Side-chain substitutions in a minibinder against the ribonuclease P protein

The surface covered by the binder on the ribonuclease P protein component of Bifidobacterium adolescentis spanned helices, strands and loops, with many lysines and arginines around a nonpolar patch. The binder, a helical protein of 75 residues, met it mainly through its N-terminal loop and its third and fourth helices. All structures and binding effects described here were predicted by computer rather than measured at the bench.

Target sequence: MERLKSHRDFVAVLKRRRRVSREDIVVHYLMHDDVVTGDTATVQGRRVGLAVSKAVGNAVTRNAVKRRFRVLARKYESLLPESCDIVLRAKPSAARADFLSLEQQMASCFEAVKRKTASRQ

Starting binder sequence: DYYDFEFTEKQDKELEREFSKILKRRNKEVLKKFESYQKNGLSLEEFVFEVMDNYDDDALLDEILDAVEEVMSRQ

Predicted starting complex, target first:
Amino acid sequence: MERLKSHRDFVAVLKRRRRVSREDIVVHYLMHDDVVTGDTATVQGRRVGLAVSKAVGNAVTRNAVKRRFRVLARKYESLLPESCDIVLRAKPSAARADFLSLEQQMASCFEAVKRKTASRQ
Amino acid sequence: DYYDFEFTEKQDKELEREFSKILKRRNKEVLKKFESYQKNGLSLEEFVFEVMDNYDDDALLDEILDAVEEVMSRQ
């Protein structure tokens, strides 16, 4: 899984307005096939960005949440469609969620993204 | 590492000004919500998601996100 590397690519995912939400996590997604023009239309594979705002906590807390999200996104990458950009958003409550709960939510979100986009496969 | 959607103090100040300008022109209801965020010291990142999640105004969201992209690109 690759990383979203520009503010433009990150913003494009949010502008698509497609998302799956669970108790502590929101997953925004953009299917590369849905993009008609621009560099994103030619990207292959999965790219990920993180949204862990100051509302989640101080820098130590935010970095801990980001680390958990990176581990879980890598672990469950194969549940996502093969060619998409995603943004992993932490709700403020993610700071207090245990790792098992975040793991179950991440896997559930990724499966739901794949299900919602299956007609495009 | 992964791209982080987290505003610096400088970006917060710039975005606060830009969001105020956009909202005064585009949507007085959302301006009231923005003023509540400012009064309560709540993060601008959460305000962006408030607009996305709770207001069905695509043009406003596009302008807000364009301002975010512009300000963050100046780093």
């Amino acid at each position: 899984m690759e990383r979203l590397k520009s503010h433009r690519d990150f913003v494009a995912v949010l502008k698509r307005r497609r998302r799956v939400s669970r108790e502590d996590i929101v997953v925004h997604y953009l299917m590369h096939d849905d993009v008609v023009t621009g560099d994103t239309a030619t990207v292959q594979g999965r790219r990920v960005g993180l949204a862990v705002s100051k509302a989640v906590g101080n820098a130590v807390t935010r970095n801990a949440v980001k680390r958990r999200f990176r581990v879980l996104a890598r672990k469950y990458e194969s549940l996502l469609p093969e060619s998409c950009d995603i943004v992993l958003r932490a709700k403020p409550s993610a700071a207090r969620a245990d790792f098992l709960s975040l793991e179950q939510q991440m896997a559930s979100c990724f499966e739901a993204v794949k299900r919602k986009t299956a007609s495009r496969q | 590492d992964y791209y982080d959607f987290e505003f610096t103090e400088k970006q917060d100040k710039e975005l606060e000004r830009e969001f105020s300008k956009i909202l005064k022109r585009r949507n007085k209801e959302v301006l009231k919500k923005f003023e509540s965020y400012q009064k309560n010291g709540l993060s601008l990142e959460e305000f962006v998601f408030e607009v996305m999640d709770n207001y069905d105004d695509d043009a406003l969201l596009d302008e807000i996100l364009d301002a975010v992209e512009e300000v963050m690109s100046r780093q």

In the starting model, binder F5, F49, M52 and L65 covered the patch formed by target F10, L14 and A51, while acidic binder residues paired with the surrounding positive charges. Every substitution below was made in the binder, and each variant was built from, and compared with, the best design so far.

1. D4E + E45S + L65V was predicted to impair binding severely. Binder E4 kept the loop's salt bridge to target K66, but serine in helix 3 lost the bridge to target K54, and the shorter valine in helix 4 touched target V11 in place of L14. Either loss could have mattered, and the starting design was retained.

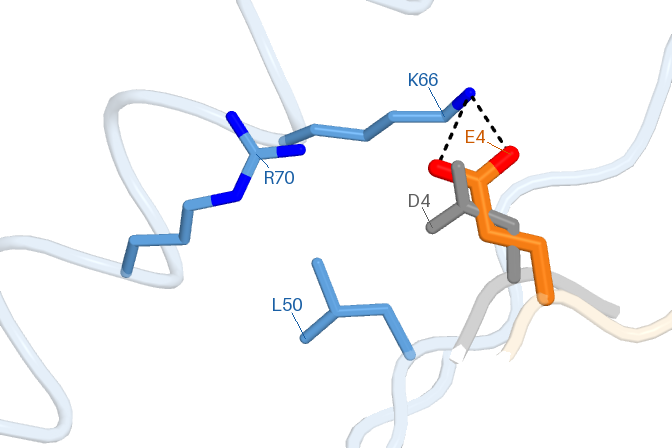
D4E beside target L50, K66 and R70, with the old side chain in gray, the new one in orange and target residues in blue. Here and below, any dashes link polar atoms that lie close in one sampled model; a bond that most other predictions lack is treated as absent in the text.

2. D1Q left predicted binding essentially unchanged and was not kept. The N-terminal aspartate had only grazed target R3, and glutamine made similarly faint contact with target R3 and L4, suggesting that this charge contributed little.

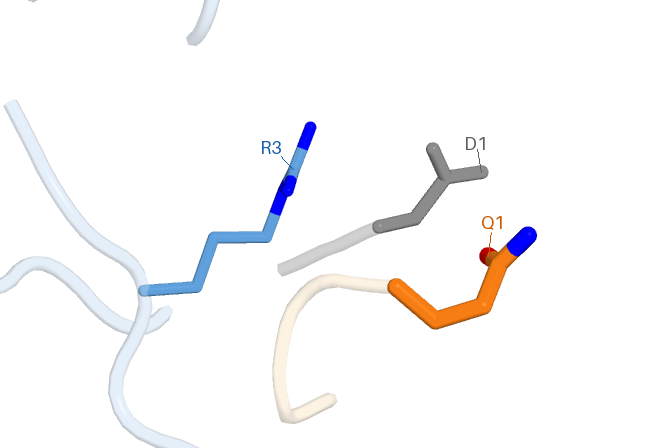
D1Q near target R3.

3. F49D was predicted to impair binding greatly. From helix 3, the phenylalanine had rested against target L14, A51 and R89. Aspartate formed a salt bridge with R89 but let go of the nonpolar residues. The new charge pair apparently could not make up for the hydrophobic surface that the ring had covered.

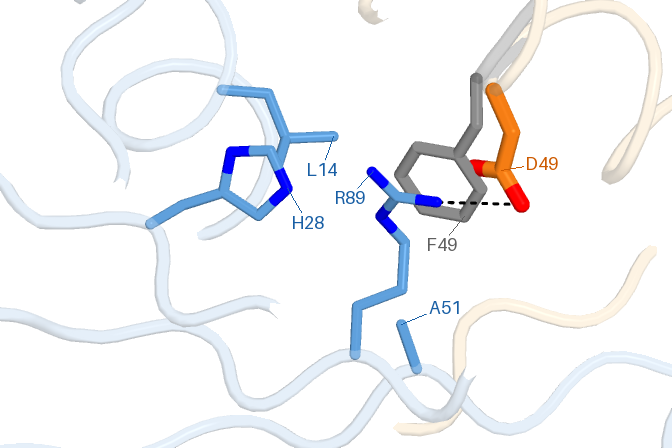
F49D among target L14, H28, A51 and R89.

4. M52I was predicted to improve binding, and this variant became the best design so far. Methionine in helix 3 had touched target L14 and H28; isoleucine lay against target L14 and R19 and made a backbone hydrogen bond to target R17. Binder D53 gained a backbone hydrogen bond to target R19, and binder E69 a salt bridge to target R8. The compact, branched side chain may have let the helix settle closer.

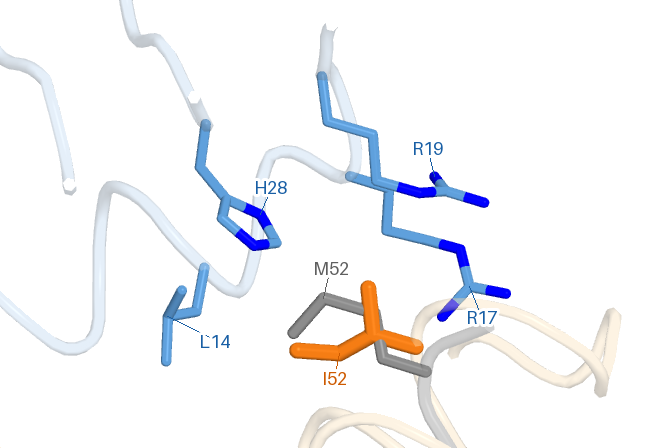
M52I with target L14, R17, R19 and H28.

5. D58W was predicted to impair binding. Aspartate in helix 4 had formed a salt bridge with target R17, whereas tryptophan simply leaned on it. Farther along the helix, binder L65 and E69 lost contact with target V11 and H7, respectively. An aromatic ring can stack on arginine, but here that seemed a poor exchange for the charge pair.

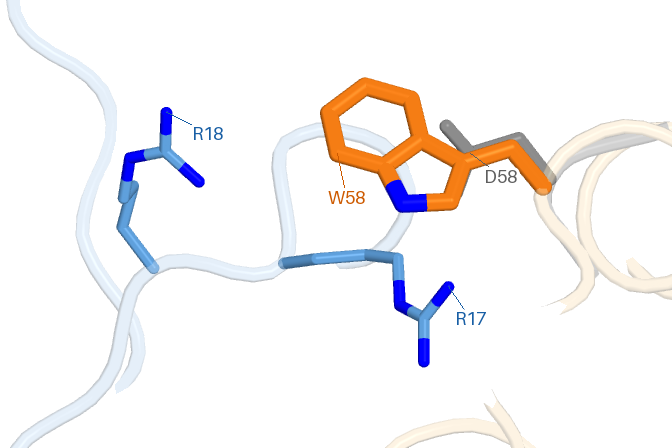
D58W beside target R17 and R18.

6. For E45N + L65Q + E69Q, the prediction was a large impairment of binding. The variant could not be placed reliably on the target, so its contacts were uncertain. The substitutions removed the charges that had paired with target K54 and R8 and put a polar amide where leucine had covered target V11, L14 and K15. Any of these changes could have contributed.

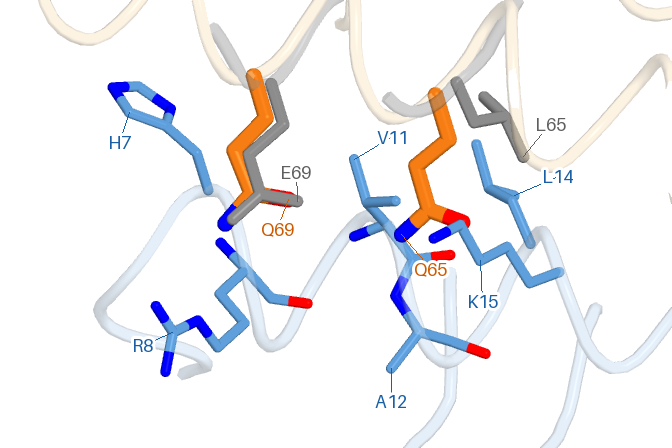
L65Q + E69Q, with the variant laid onto the earlier design's pose, near target H7, R8, V11, L14 and K15.

7. D1L + E45N + D58E was predicted to impair binding sharply. Binder L1 preserved a backbone hydrogen bond to target R3, but E58 touched target R17 without a salt bridge. Neutral N45 lost the bridge to target K54, which also parted from binder F7 and D12. Disruption around that lysine was a plausible cause, although the substitutions were not tested separately.

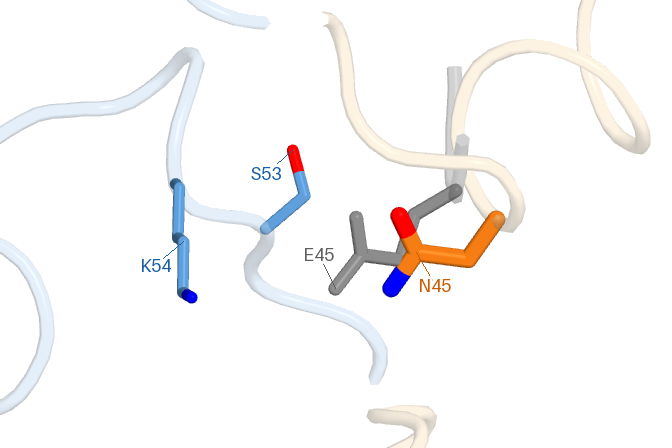
E45N beside target S53 and K54.

8. D1Q, now in the design carrying I52, had no appreciable effect on predicted binding and was set aside. Glutamine made the same backbone hydrogen bond to target R3 as aspartate, consistent with a contact that needed no charge at the binder's first position.

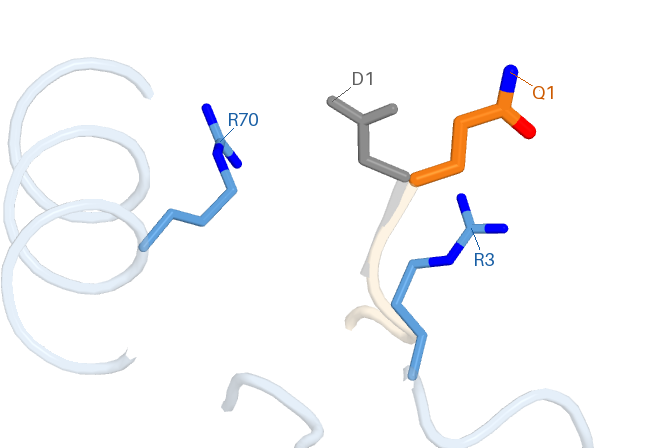
D1Q with target R3 and R70.

9. D57Q was predicted to impair binding. Both side chains at this loop position only brushed target R17, so direct contacts did not explain the result. However, binder I52 and D53 lost their backbone hydrogen bonds to target R17 and R19. Aspartate often stabilizes turns and may have helped shape this segment.

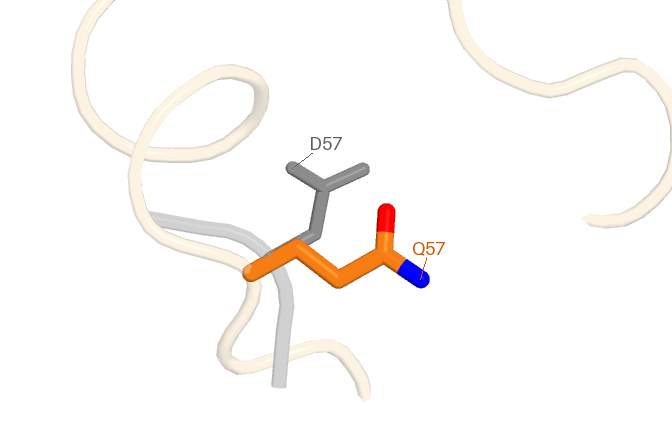
D57Q, with no target residue close enough to be drawn.

10. Y3P + Y55F + D62N was predicted to improve binding, and all three substitutions were carried forward with I52. Proline in the N-terminal loop sat against target K5, S6 and H7, giving up tyrosine's contacts with target L4 and F10 and its hydrogen bonds to target H7 and L50. Nearby, binder D4 gained a salt bridge to target R3, and binder F5 reached target L14. Binder F55 kept its loop's backbone hydrogen bond to target R17, while N62 in helix 4 made fuller contact with target K15. Proline may have stiffened the loop in a useful shape, but no single substitution could be credited.

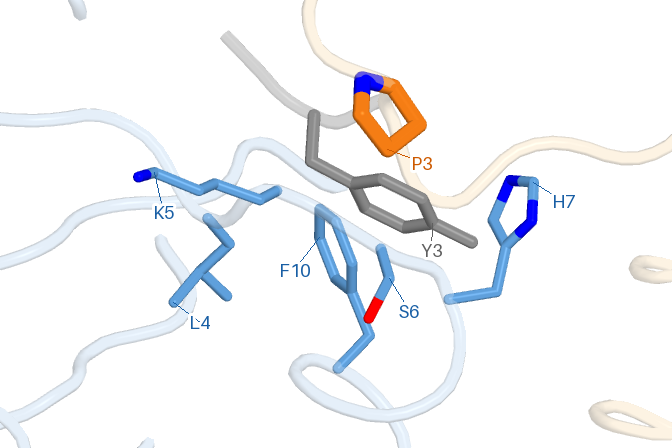
Y3P beside target L4, K5, S6, H7 and F10.

11. E69Q was predicted to impair binding. Glutamine in helix 4 still lay against target R8 but could not form glutamate's salt bridge. Because the two side chains are nearly the same size, the comparison pointed to charge as the useful property.

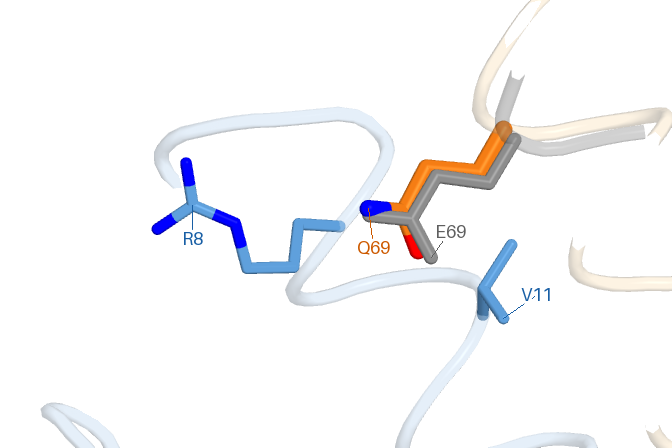
E69Q near target R8 and V11.

12. With F49Q, binding was predicted to be severely impaired. Glutamine made hydrogen bonds to target H28 and R89 but abandoned the ring's contacts with target L14 and A51. As with aspartate at this position, added polar interactions appeared to be worth less than covering the nonpolar patch.

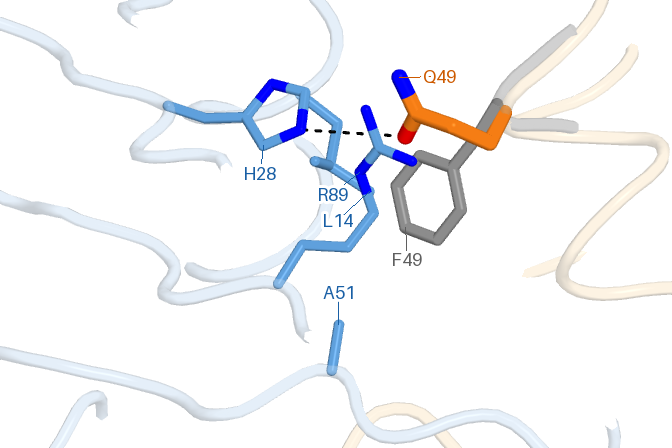
F49Q among target L14, H28, A51 and R89.

13. F7W + F49W + D66Y was predicted to impair binding. The larger ring of binder W49 retained target L14, A51 and R89 but lost H28. In the binder's loop, W7 lacked the earlier backbone hydrogen bond to target K54, and in helix 4, Y66 made no lasting contact where aspartate had paired with target K15. The cost may have been shared among these sites.

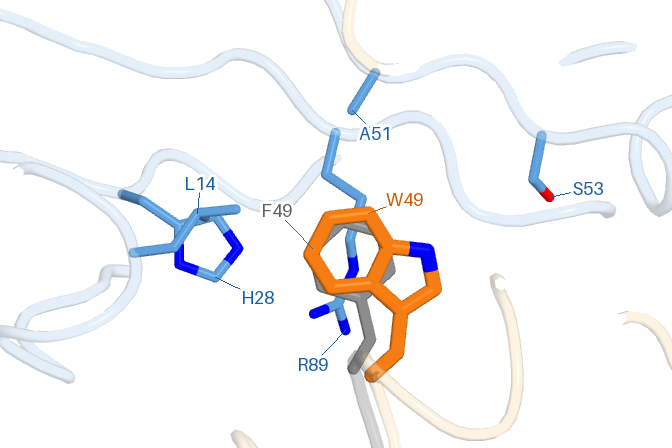
F49W with target L14, H28, A51, S53 and R89.

14. S36E made no real difference to predicted binding and was not adopted. Neither serine nor glutamate at this helix 2 position engaged the target steadily. Extra negative charge without a partner seemed to offer little, even against so basic a protein.

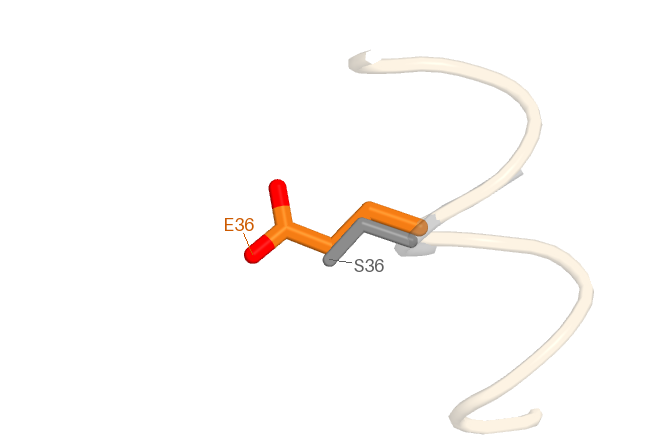
S36E, with no target residue near enough to show.

15. I52F was predicted to impair binding strongly. Phenylalanine touched target L14, R17, R19 and H28, yet the backbone hydrogen bonds from binder positions 52 and 55 to target R17 disappeared. The bulky ring may have held the chains apart, so that broader side-chain contact came with a poorer fit.

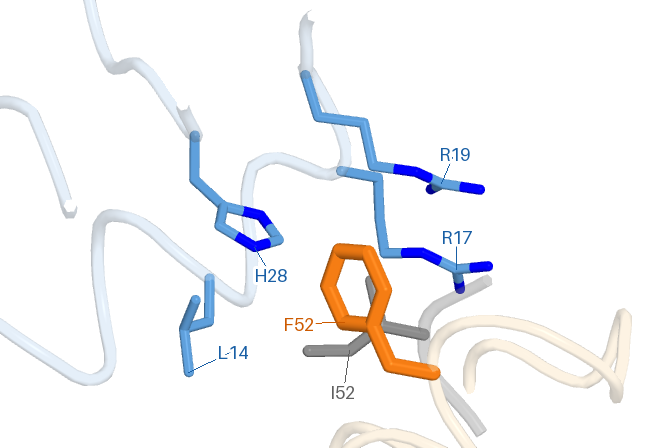
I52F among target L14, R17, R19 and H28.

16. Together, Y2P + D58K + E69A were predicted to impair binding. Proline only skimmed target R3, where tyrosine had rested on target R3 and K5. Lysine lost the salt bridge to target R17, which probably repelled it, and alanine exchanged the bridge to target R8 for contact with target V11. The lost charge pairs offered a likely, though unisolated, explanation.

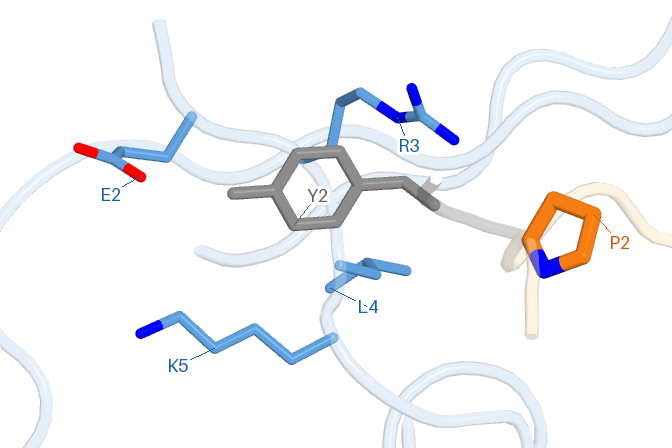
Y2P beside target E2, R3, L4 and K5.

17. E46Q was predicted to impair binding. Both glutamate and glutamine in helix 3 touched target A55, so the local contacts gave no clear reason. Weaker long-range attraction to the basic surface was one possibility, and binder Y2 and D4 also lost contacts with target K5 and R3, respectively.

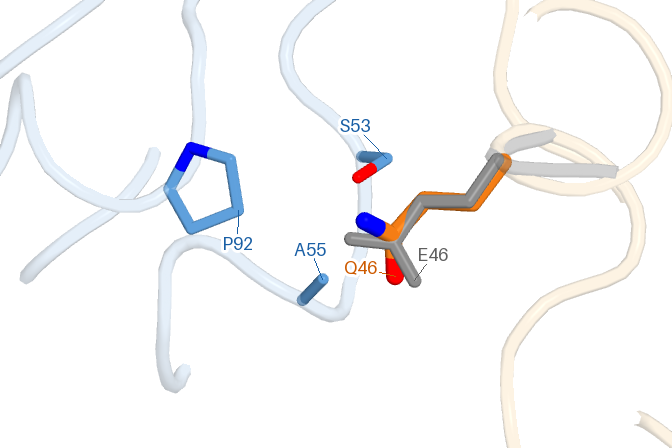
E46Q near target S53, A55 and P92.

18. Predicted binding stayed about level with Y2D, which was not carried forward. Aspartate remained against target R3 and replaced tyrosine's packing on target K5 with a salt bridge. This loop position seemed to accept either kind of interaction.

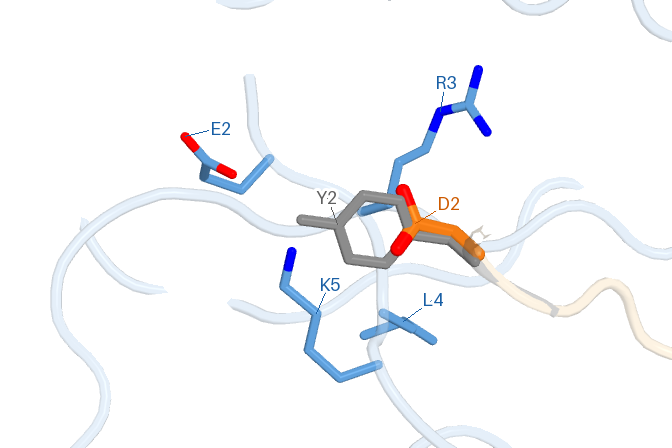
Y2D with target E2, R3, L4 and K5.

19. Y2E + P3Y + I52M was predicted to impair binding greatly. Binder E2 paired with target R70, and the restored Y3 made hydrogen bonds to target L4 and H7. Methionine again touched target H28 instead of R19, and the salt bridges from binder D4 to target R3 and from binder E69 to target R8 were lost. Undoing the favorable M52I substitution probably contributed, but the share due to the loop changes was unknown.

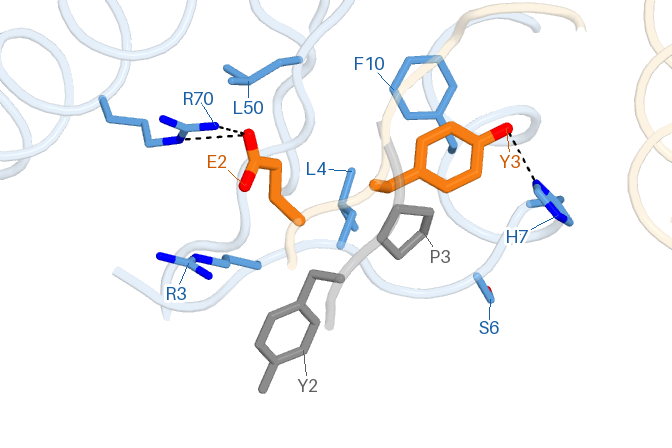
P3Y + Y2E near target R3, L4, H7, F10, L50 and R70.

The best design overall was variant 10, which differed from the start by Y3P + M52I + Y55F + D62N. Its interface was modelled with confidence, and its predicted binding was greatly improved over that of the starting design.

Final binder sequence: DYPDFEFTEKQDKELEREFSKILKRRNKEVLKKFESYQKNGLSLEEFVFEVIDNFDDDALLNEILDAVEEVMSRQ

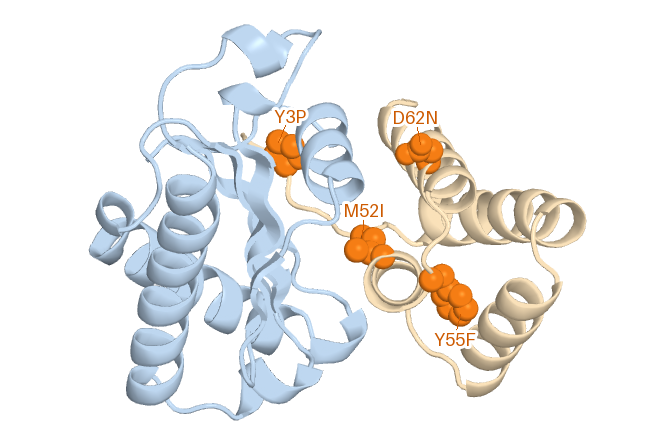
The whole final complex, with the target in pale blue, the binder in pale orange and the side chains that differ from the start as orange spheres.

At the center of the interface, the predictions favored well-fitted hydrophobic side chains around target L14, supplied by binder F5, F49, I52 and L65. Phenylalanine was preferred at position 49, where polar replacements were very costly despite their new salt bridge or hydrogen bonds. At position 52, compact isoleucine did better than methionine and much better than phenylalanine. The case for L65 rested on combined substitutions, and F5 was never varied. Binder P3, F55 and N62 were favored as a group.

Around that center, the predictions favored acidic binder residues facing basic target residues: E69 with R8, D58 with R17 and, on evidence from combined substitutions only, E45 with K54. The final model also paired binder D4 and E6 with target K66, binder D53 with target R19 and R89, and binder D66 with target K15. Binder E46 and D57 were better left acidic than changed to glutamine, whereas positions 1, 2 and 36 tolerated the single substitutions tried. For predicted binding, the changes to avoid were polar groups on the nonpolar patch, excess bulk at position 52, removal of the paired charges at positions 45, 58 and 69, and disturbance of the backbone hydrogen bonds along target R17 and R19.